Engineer: The target is BRISC and BRCA1-A complex member 2, from vertebrates, possibly a single domain of it: LCVCVREQVQYITQGYQKRREYIAAFLSHFGESIAEYDAEGFTKISLLLEGLEFFFMVHIVELPLYFPRDQPTFTFQSVYQYGSTGQPFVQVQKSYPYSPRWDGNEMAKRARVYFEEFSPQFREAAVANGKP

The starting binder is a nanobody, numbered sequentially along the chain rather than by an antibody scheme: QVQLVETGGGLVQPGGSLRLSCAASGFLSDSIVAGWARQVPGKGLEWVSYILGSGRTRYQDSVKGRFTISRDNAKSTVYLQMNSLKPEDTAVYYCATIDLPTPSGLARTSWGQGTQVTVSS

In silico complex, binder last:
């Protein structure tokens, strides 16, 4: 590794254990819905979820450098609709109920509630603003 | 970019069977989801069955026990065996894949053109 190794080693160690805890909790709580996750660095996980009469994906692409202090971003992705340039229709959620004091299990439980509560709004937006 | 072509649709009597095939132009091993959705007249598009990258399969409750999804990675083909067909299974069936996410974190969905399945006396 390069000259900035001391800081990287410190936050890699702390971040790795917290990211691993978070991903493990998501694997446990979302099991059948897991489409993919980063098994090496535990930096991302993708879910295929069923909302009201449609499927959608949620990506947690990069757990933040200072996770859990900084909260993850949820990217909701449609599997049906696309944007104007041909990419999948998405909505990014950076502000949802979150506490850095929750353990991974609580974070997964709270995320499930949020995905269920937000999915009708996401479906409505995808149908209204996306192209089939 | 994966191109998908469905075959095997048609007209069948209730209780009959059909086997849908979906030939992919690319490697299915690059897909994190491969499967089938259907457009039922008067309803929205709904997922019927899919295979995850792990090999795990999932089925909509209304088709469990009647439909079986499988894939052959060597032939880049996904199959849907549909048994005990009912009139409510009448729909256009689309093959779909979701690719590995790009560095931007988005996973691209590819769709086939669809194949009509009609279950009618």
């Amino acid at each position: 590794l390069c000259v900035c190794v001391r800081e990287q080693v410190q936050y890699i160690t702390q971040g790795y254990q917290k990211r691993r805890e978070y991903i493990a909790a998501f694997l446990s709580h979302f099991g059948e819905s897991i489409a993919e996750y980063d098994a090496e660095g535990f930096t991302k996980i993708s879910l295929l979820l069923e909302g009201l009469e449609f499927f959608f994906m949620v990506h947690i692409v990069e757990l933040p450098l200072y996770f859990p202090r900084d909260q993850p971003t949820f990217t909701f992705q449609s599997v049906y609709q696309y944007g104007s340039t041909g990419q999948p229709f998405v909505q990014v959620q950076k502000s949802y109920p979150y506490s850095p004091r929750w353990d991974g299990n609580e974070m997964a439980k709270r995320a499930r509630v949020y995905f269920e509560e937000f999915s009708p709004q996401f479906r409505e937006a995808a149908v209204a603003n996306g192209k089939p | 970019q994966v191109q998908l072509v469905e075959t095997g649709g048609g007209l069948v009597q209730p209780g009959g069977s059909l086997r849908l095939s979906c030939a992919a132009s690319g490697f299915l091993s690059d897909s994190i989801v491969a499967g089938w959705a259907r457009q039922v007249p008067g309803k929205g598009l709904e997922w019927v069955s899919y295979i995850l990258g792990s090999g795990r399969t999932r089925y909509q409750d209304s088709v469990k026990g009647r439909f079986t999804i499988s894939r052959d990675n060597a032939k880049s083909t996904v199959y849907l065996q549909m048994n005990s067909l009912k009139p409510e299974d009448t729909a256009v069936y689309y093959c779909a894949t979701i690719d590995l996410p790009t560095p931007s974190g988005l996973a691209r969905t590819s769709w086939g053109q669809g194949t009509q399945v009609t279950v009618s006396s």

How does it sit on the target?

Analyst: The predictions give it no reliable placement. Every structure and binding effect we discuss is computed, not measured. Each candidate is compared with the parent, meaning the best design so far. Edits always refer to the binder.

Engineer: Does I98D/P101D/G105H/T109V, all in CDR3, leave binding intact?

Analyst: No, it is predicted to impair binding. It adds acidic groups to the loop and removes a rigid proline, but neither design has a dependable pose, so contacts can't explain the drop.

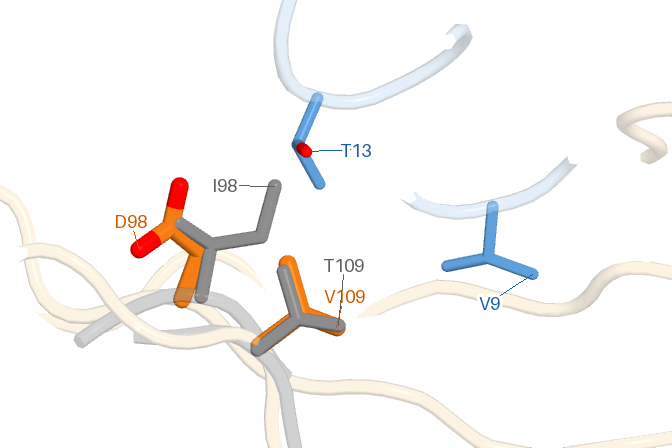
T109V and I98D near target V9 and T13, with the old binder laid onto the new pose; old side chains are gray, new ones orange and target residues blue. The close-ups each come from a single predicted structure, whose polar contacts are dashed; a bond that most other predictions lack is treated as absent in the text.

Engineer: Is the G105R variant a weaker or stronger partner for the target?

Analyst: Weaker, by prediction. A flexible CDR3 glycine becomes a long, positive arginine, and the binder still finds no definite site.

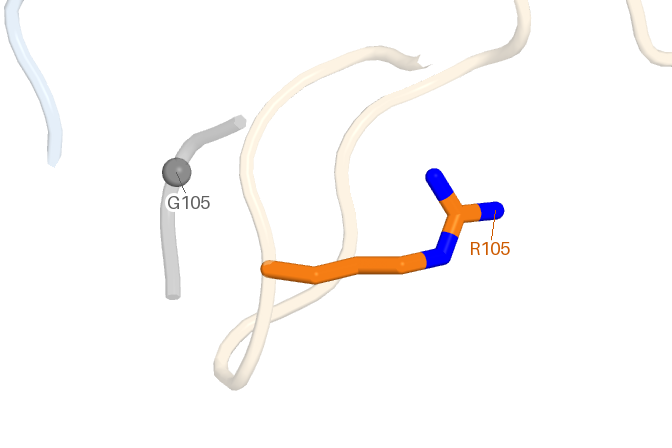
G105R, with the old binder laid onto the new pose and no target residue close enough to draw.

Engineer: Would I32L/G105R/A107L/T109K hurt how this binder sticks to the target?

Analyst: Yes, it's predicted to hurt. It reshapes a CDR1 side chain and adds bulk and positive charge to CDR3. The placement stays uncertain, and no single edit can be blamed.

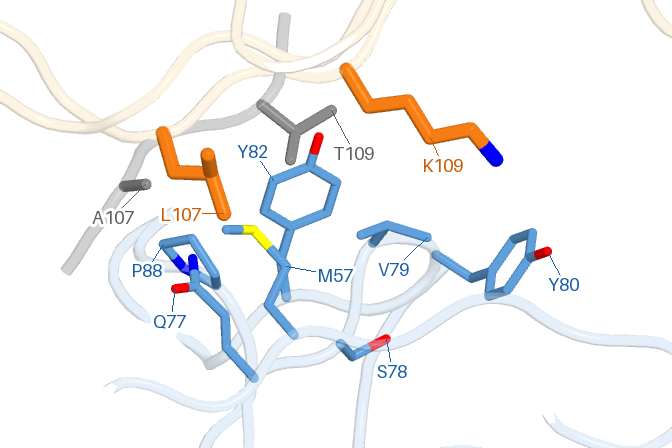
A107L and T109K with target residues including M57, Q77, V79 and Y82.

Engineer: Y50H/G105D/L106P/T109K: keep or toss, binding-wise?

Analyst: Toss; predicted binding worsens. CDR2 trades tyrosine for histidine, while CDR3 gains opposite charges and a proline. There is no trustworthy interface to show why.

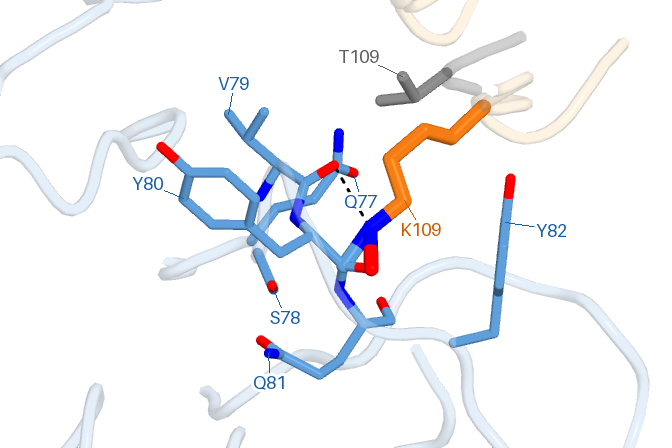
T109K beside target residues Q77 through Y82.

Engineer: Does L52P/L106Y/A107I/T109S leave binding intact?

Analyst: No, modelled binding suffers. Proline constrains CDR2 and the side chains at 106 and 107 grow, without the binder settling anywhere.

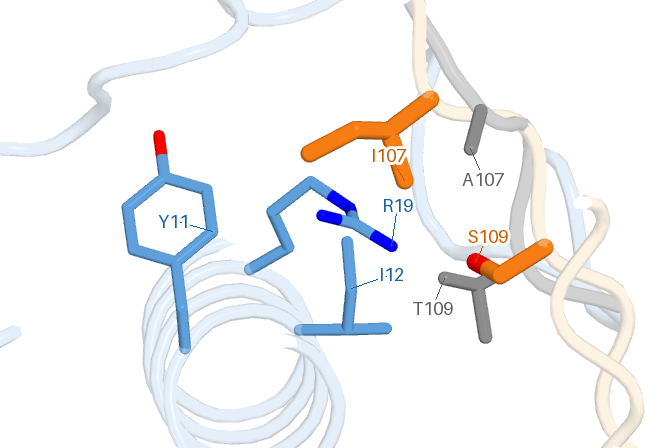
A107I and T109S near target Y11, I12 and R19, with the old binder laid onto the new pose.

Engineer: Is the L106H variant a weaker or stronger partner?

Analyst: Weaker, the predictions suggest. A greasy CDR3 leucine becomes a polar ring, but with the pose unresolved I can't tie that to a contact.

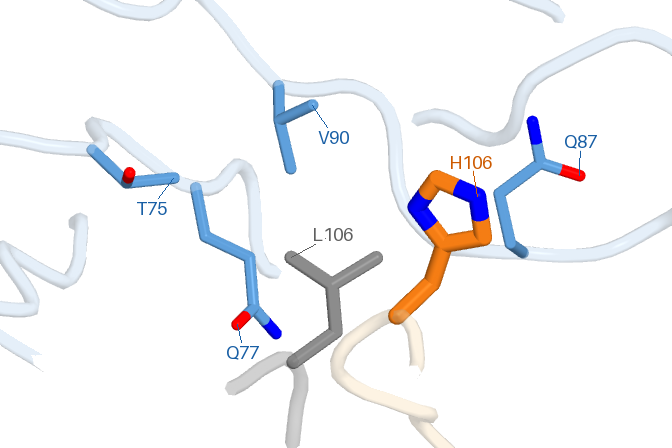
L106H with target T75, Q77, Q87 and V90.

Engineer: Would A107R hurt how it sticks?

Analyst: Yes, it's expected to. Arginine gives this CDR3 position reach and charge, yet no convincing docking emerges.

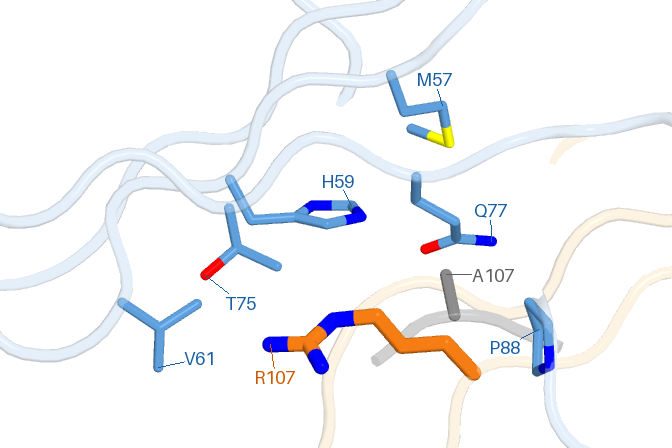
A107R with target residues including M57, H59, Q77 and P88.

Engineer: R58Y: keep or toss?

Analyst: Toss; computed binding worsens. CDR2 gives up a positive charge for an aromatic ring, and the placement remains doubtful.

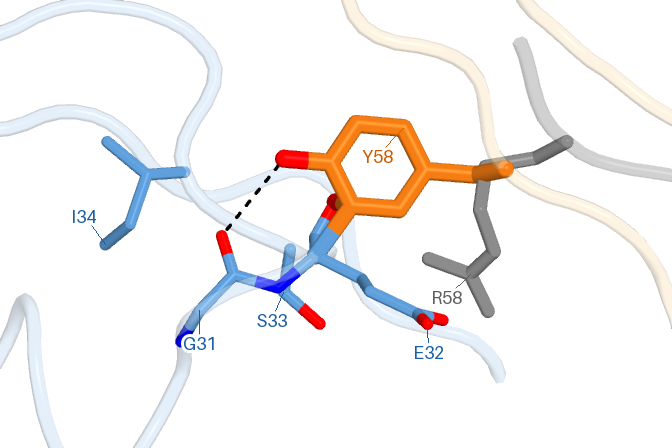
R58Y beside target G31, E32, S33 and I34.

Engineer: Does R58F leave binding intact?

Analyst: No, it's predicted to weaken it, again without a reliable pose. Both aromatic replacements remove arginine's charge, which may matter, though that is only an inference. The starting design is still the parent.

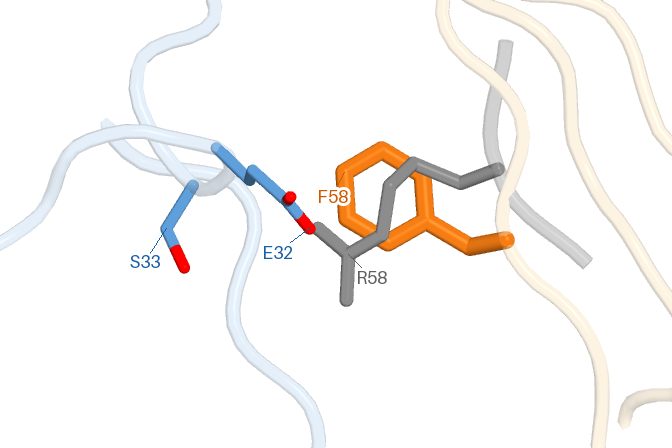
R58F beside target E32 and S33.

Engineer: Is the A107Y variant a weaker or stronger partner?

Analyst: Far stronger, the predictions say, and it becomes the parent. The binder now has a well-defined pose. Y107 hydrogen-bonds to target E36 and S46 and lies against them and against V58 and I60, while its backbone hydrogen-bonds to target Q77. All of these sit in strands. Tyrosine probably suits this mixed surface because its ring covers the nonpolar side chains and its hydroxyl reaches the polar ones. Alanine is too short for that, and arginine's result suggests length alone isn't enough.

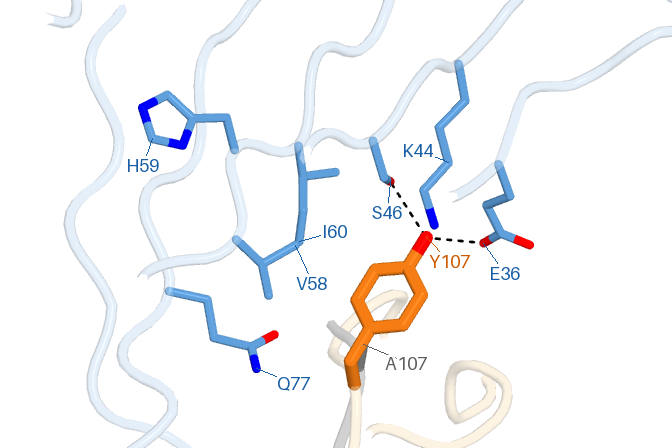
A107Y with target residues including E36, S46, V58, I60 and Q77.

Engineer: Would I98Y hurt how this parent sticks?

Analyst: Yes, it's predicted to hurt badly. I98, in CDR3, rests against L48 in a target loop, and with tyrosine there the defined pose is lost. The spot may fit a compact hydrophobic side chain but lack room for a long ring with a polar tip.

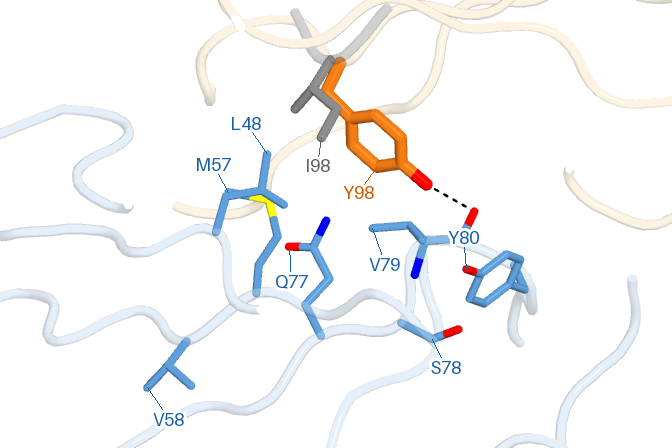
I98Y with target residues including L48, V58 and V79.

Engineer: L52M: keep or toss?

Analyst: Keep; predicted binding improves, so the parent now carries L52M/A107Y. In CDR2, L52 only grazes target E32 and I34, whereas M52 settles against target S33 and A35. The longer, more flexible side chain plausibly fits better where that loop meets the strand. The gain comes even though binder R58 loses a salt bridge to target E32.

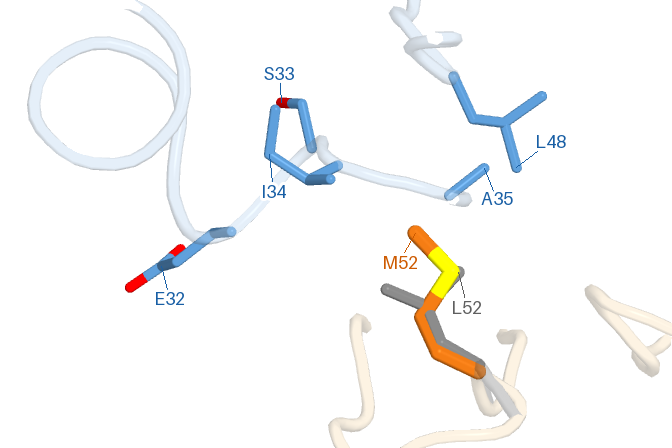
L52M with target E32, S33, I34, A35 and L48.

Engineer: Does Y107P leave binding intact?

Analyst: No, it severely impairs predicted binding, and the pose becomes uncertain. Proline can't reproduce the tyrosine's hydrogen bonds or its packing, which in this parent includes target K44. It also lacks a backbone NH, which could compromise the link to target Q77.

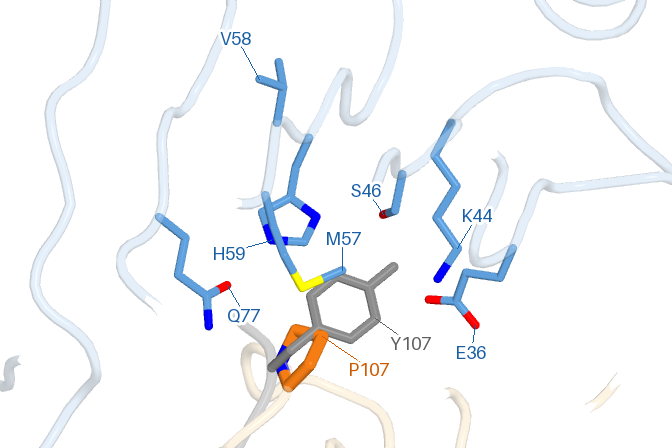
Y107P with target residues including E36, K44, S46, V58 and Q77.

Engineer: Is the M52L/R58K/Y107A/R108D variant a weaker or stronger partner?

Analyst: Much weaker, as modelled. A107 keeps only the backbone bond to target Q77. L52 touches target A35 but not S33. The parent's R58 lies against target E32 and forms a salt bridge with E50, while K58 just brushes E50. Position 108 makes no lasting contact as either residue. Several contacts go at once, so I can't apportion the loss.

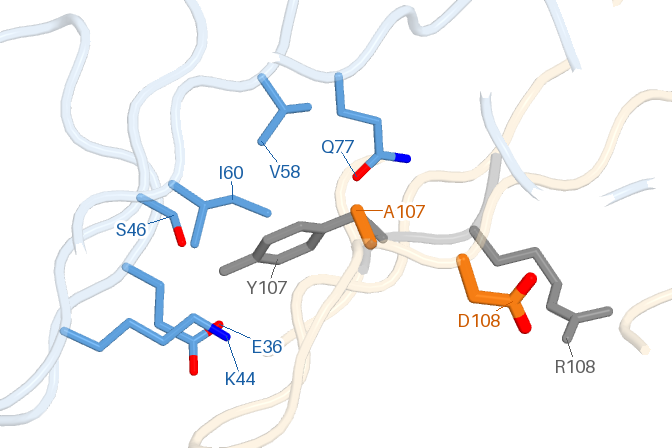
Y107A and R108D with target E36, K44, S46, V58, I60 and Q77.

Engineer: Would Y107A by itself hurt how the binder sticks?

Analyst: Yes, it's predicted to hurt a great deal. Alanine keeps the backbone bond to target Q77 and touches M57, but the tyrosine's side-chain contacts all vanish. Elsewhere, binder W47 and Y50 shift from target F56 to F55, and binder E46 leaves target F54. This isolates the side chain at 107: the backbone bond can't make up for it.

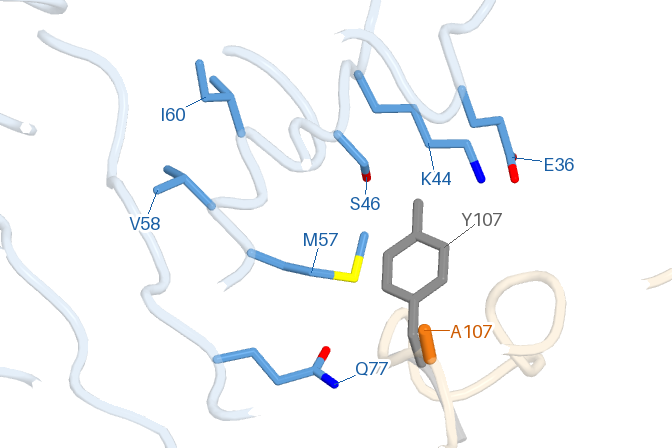
Y107A with target residues including E36, S46, M57, V58 and Q77.

Engineer: I32P/Y50H/G105V/Y107H: keep or toss?

Analyst: Toss; predicted binding worsens sharply and no clear pose survives. In the parent, I32 skims target A35 and E36, Y50 contacts target L48 and F56, and the G105 backbone hydrogen-bonds to target K44. Histidine at 107 is shorter than tyrosine and may not span the same patch, but the other edits could contribute too.

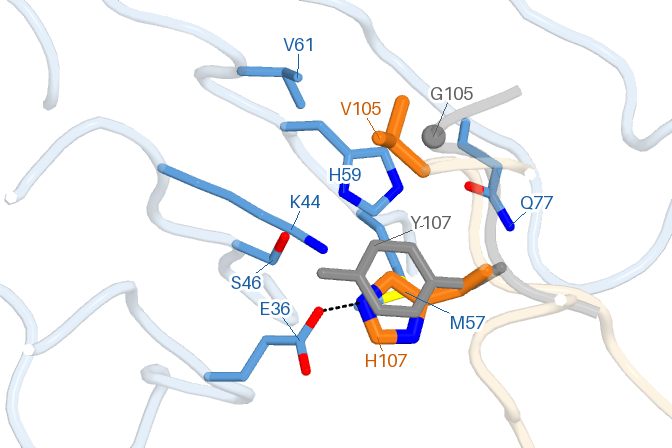
Y107H and G105V with target residues including E36, K44, S46 and Q77.

Engineer: Does M52L/Y107A/R108T/T109I leave binding intact?

Analyst: No, computed binding falls steeply and the binder loses its placement. This undoes both accepted edits. It also replaces T109, which sits against target V79 and hydrogen-bonds to Y82, with a residue that has no hydroxyl. Y107A is very costly alone, so this says little about 108 or 109.

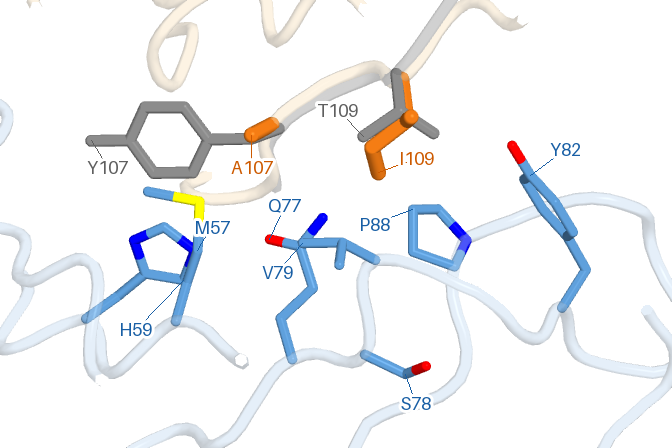
Y107A and T109I with target residues including M57, Q77, V79 and Y82.

Engineer: Is the Y50D/M52F/P101G/L106Y variant a weaker or stronger partner?

Analyst: Far stronger, by prediction, and all these edits carry forward. L106 touches target V90, whereas Y106 spreads across target Q77, Q87 and P88. F52 keeps methionine's contact with target A35 and trades S33 for the hydrophobic L48. D50 gives up the tyrosine's packing on target L48 and F56, and G101 drops proline's faint touch on target E36 and K44. Neither makes a steady contact.

The framework shifts too. Binder A37 and L45 now meet target F56, and W47 meets F55. Meanwhile binder E46 and Q60 leave target F54, and binder R56 loses its hydrogen bond to the backbone of target G31. Shrinking residue 50 may let the target's phenylalanine loop nestle against the framework, but no edit is isolated here. L106Y also appears in an earlier losing candidate that lacks Y107, so its value may depend on its neighbours.

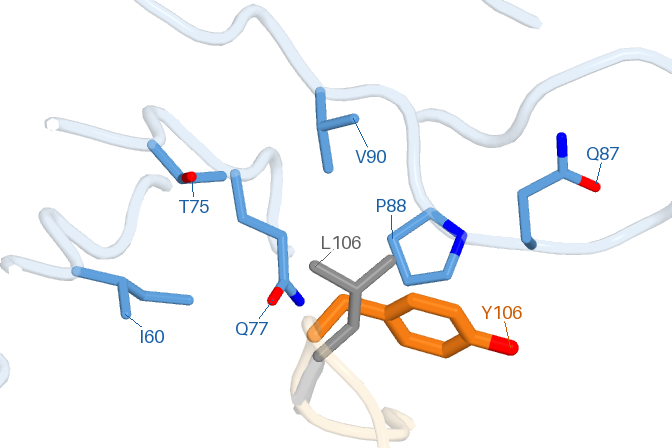
L106Y with target residues including Q77, Q87, P88 and V90.

Engineer: Which design comes out best overall?

Analyst: That one, with Y50D/L52F/P101G/L106Y/A107Y relative to the start. It has a confidently modelled interface and far better predicted binding: QVQLVETGGGLVQPGGSLRLSCAASGFLSDSIVAGWARQVPGKGLEWVSDIFGSGRTRYQDSVKGRFTISRDNAKSTVYLQMNSLKPEDTAVYYCATIDLGTPSGYYRTSWGQGTQVTVSS

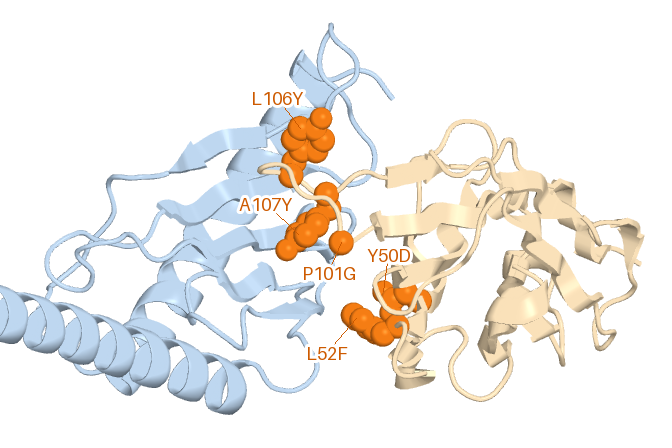
The whole final complex, with the target pale blue, the binder pale orange and side chains that differ from the start as orange spheres.

Engineer: So what does this target want from a binder?

Analyst: Above all, the predictions favor tyrosine at binder position 107, with its ring against target V58 and I60, hydrogen bonds to E36, K44 and S46, and a backbone link to Q77.

They also favor hydrophobic cover around target A35 and L48. Binder V33, F52 and I98 meet L48, while F52 and L100 meet A35. Methionine beats leucine at 52 in a direct comparison, whereas F52 and Y106 have support only as part of a group, along with D50 and G101. Nonpolar framework residues A37, L45, W47 and W111 together receive the target's loop residues F55, F56, V79 and Y80.

Polar contacts complete the modelled interface. Binder R58 forms a salt bridge with target E50, R56 hydrogen-bonds to the backbone of target E32 and I34, and T109 hydrogen-bonds to target Y82 and the V79 backbone.

The predictions argue against alanine, proline or arginine at 107, tyrosine at 98 and histidine at 106. They also disfavor aromatics at 58, though the verdicts on those, on R107 and on H106 come from designs without a reliable pose.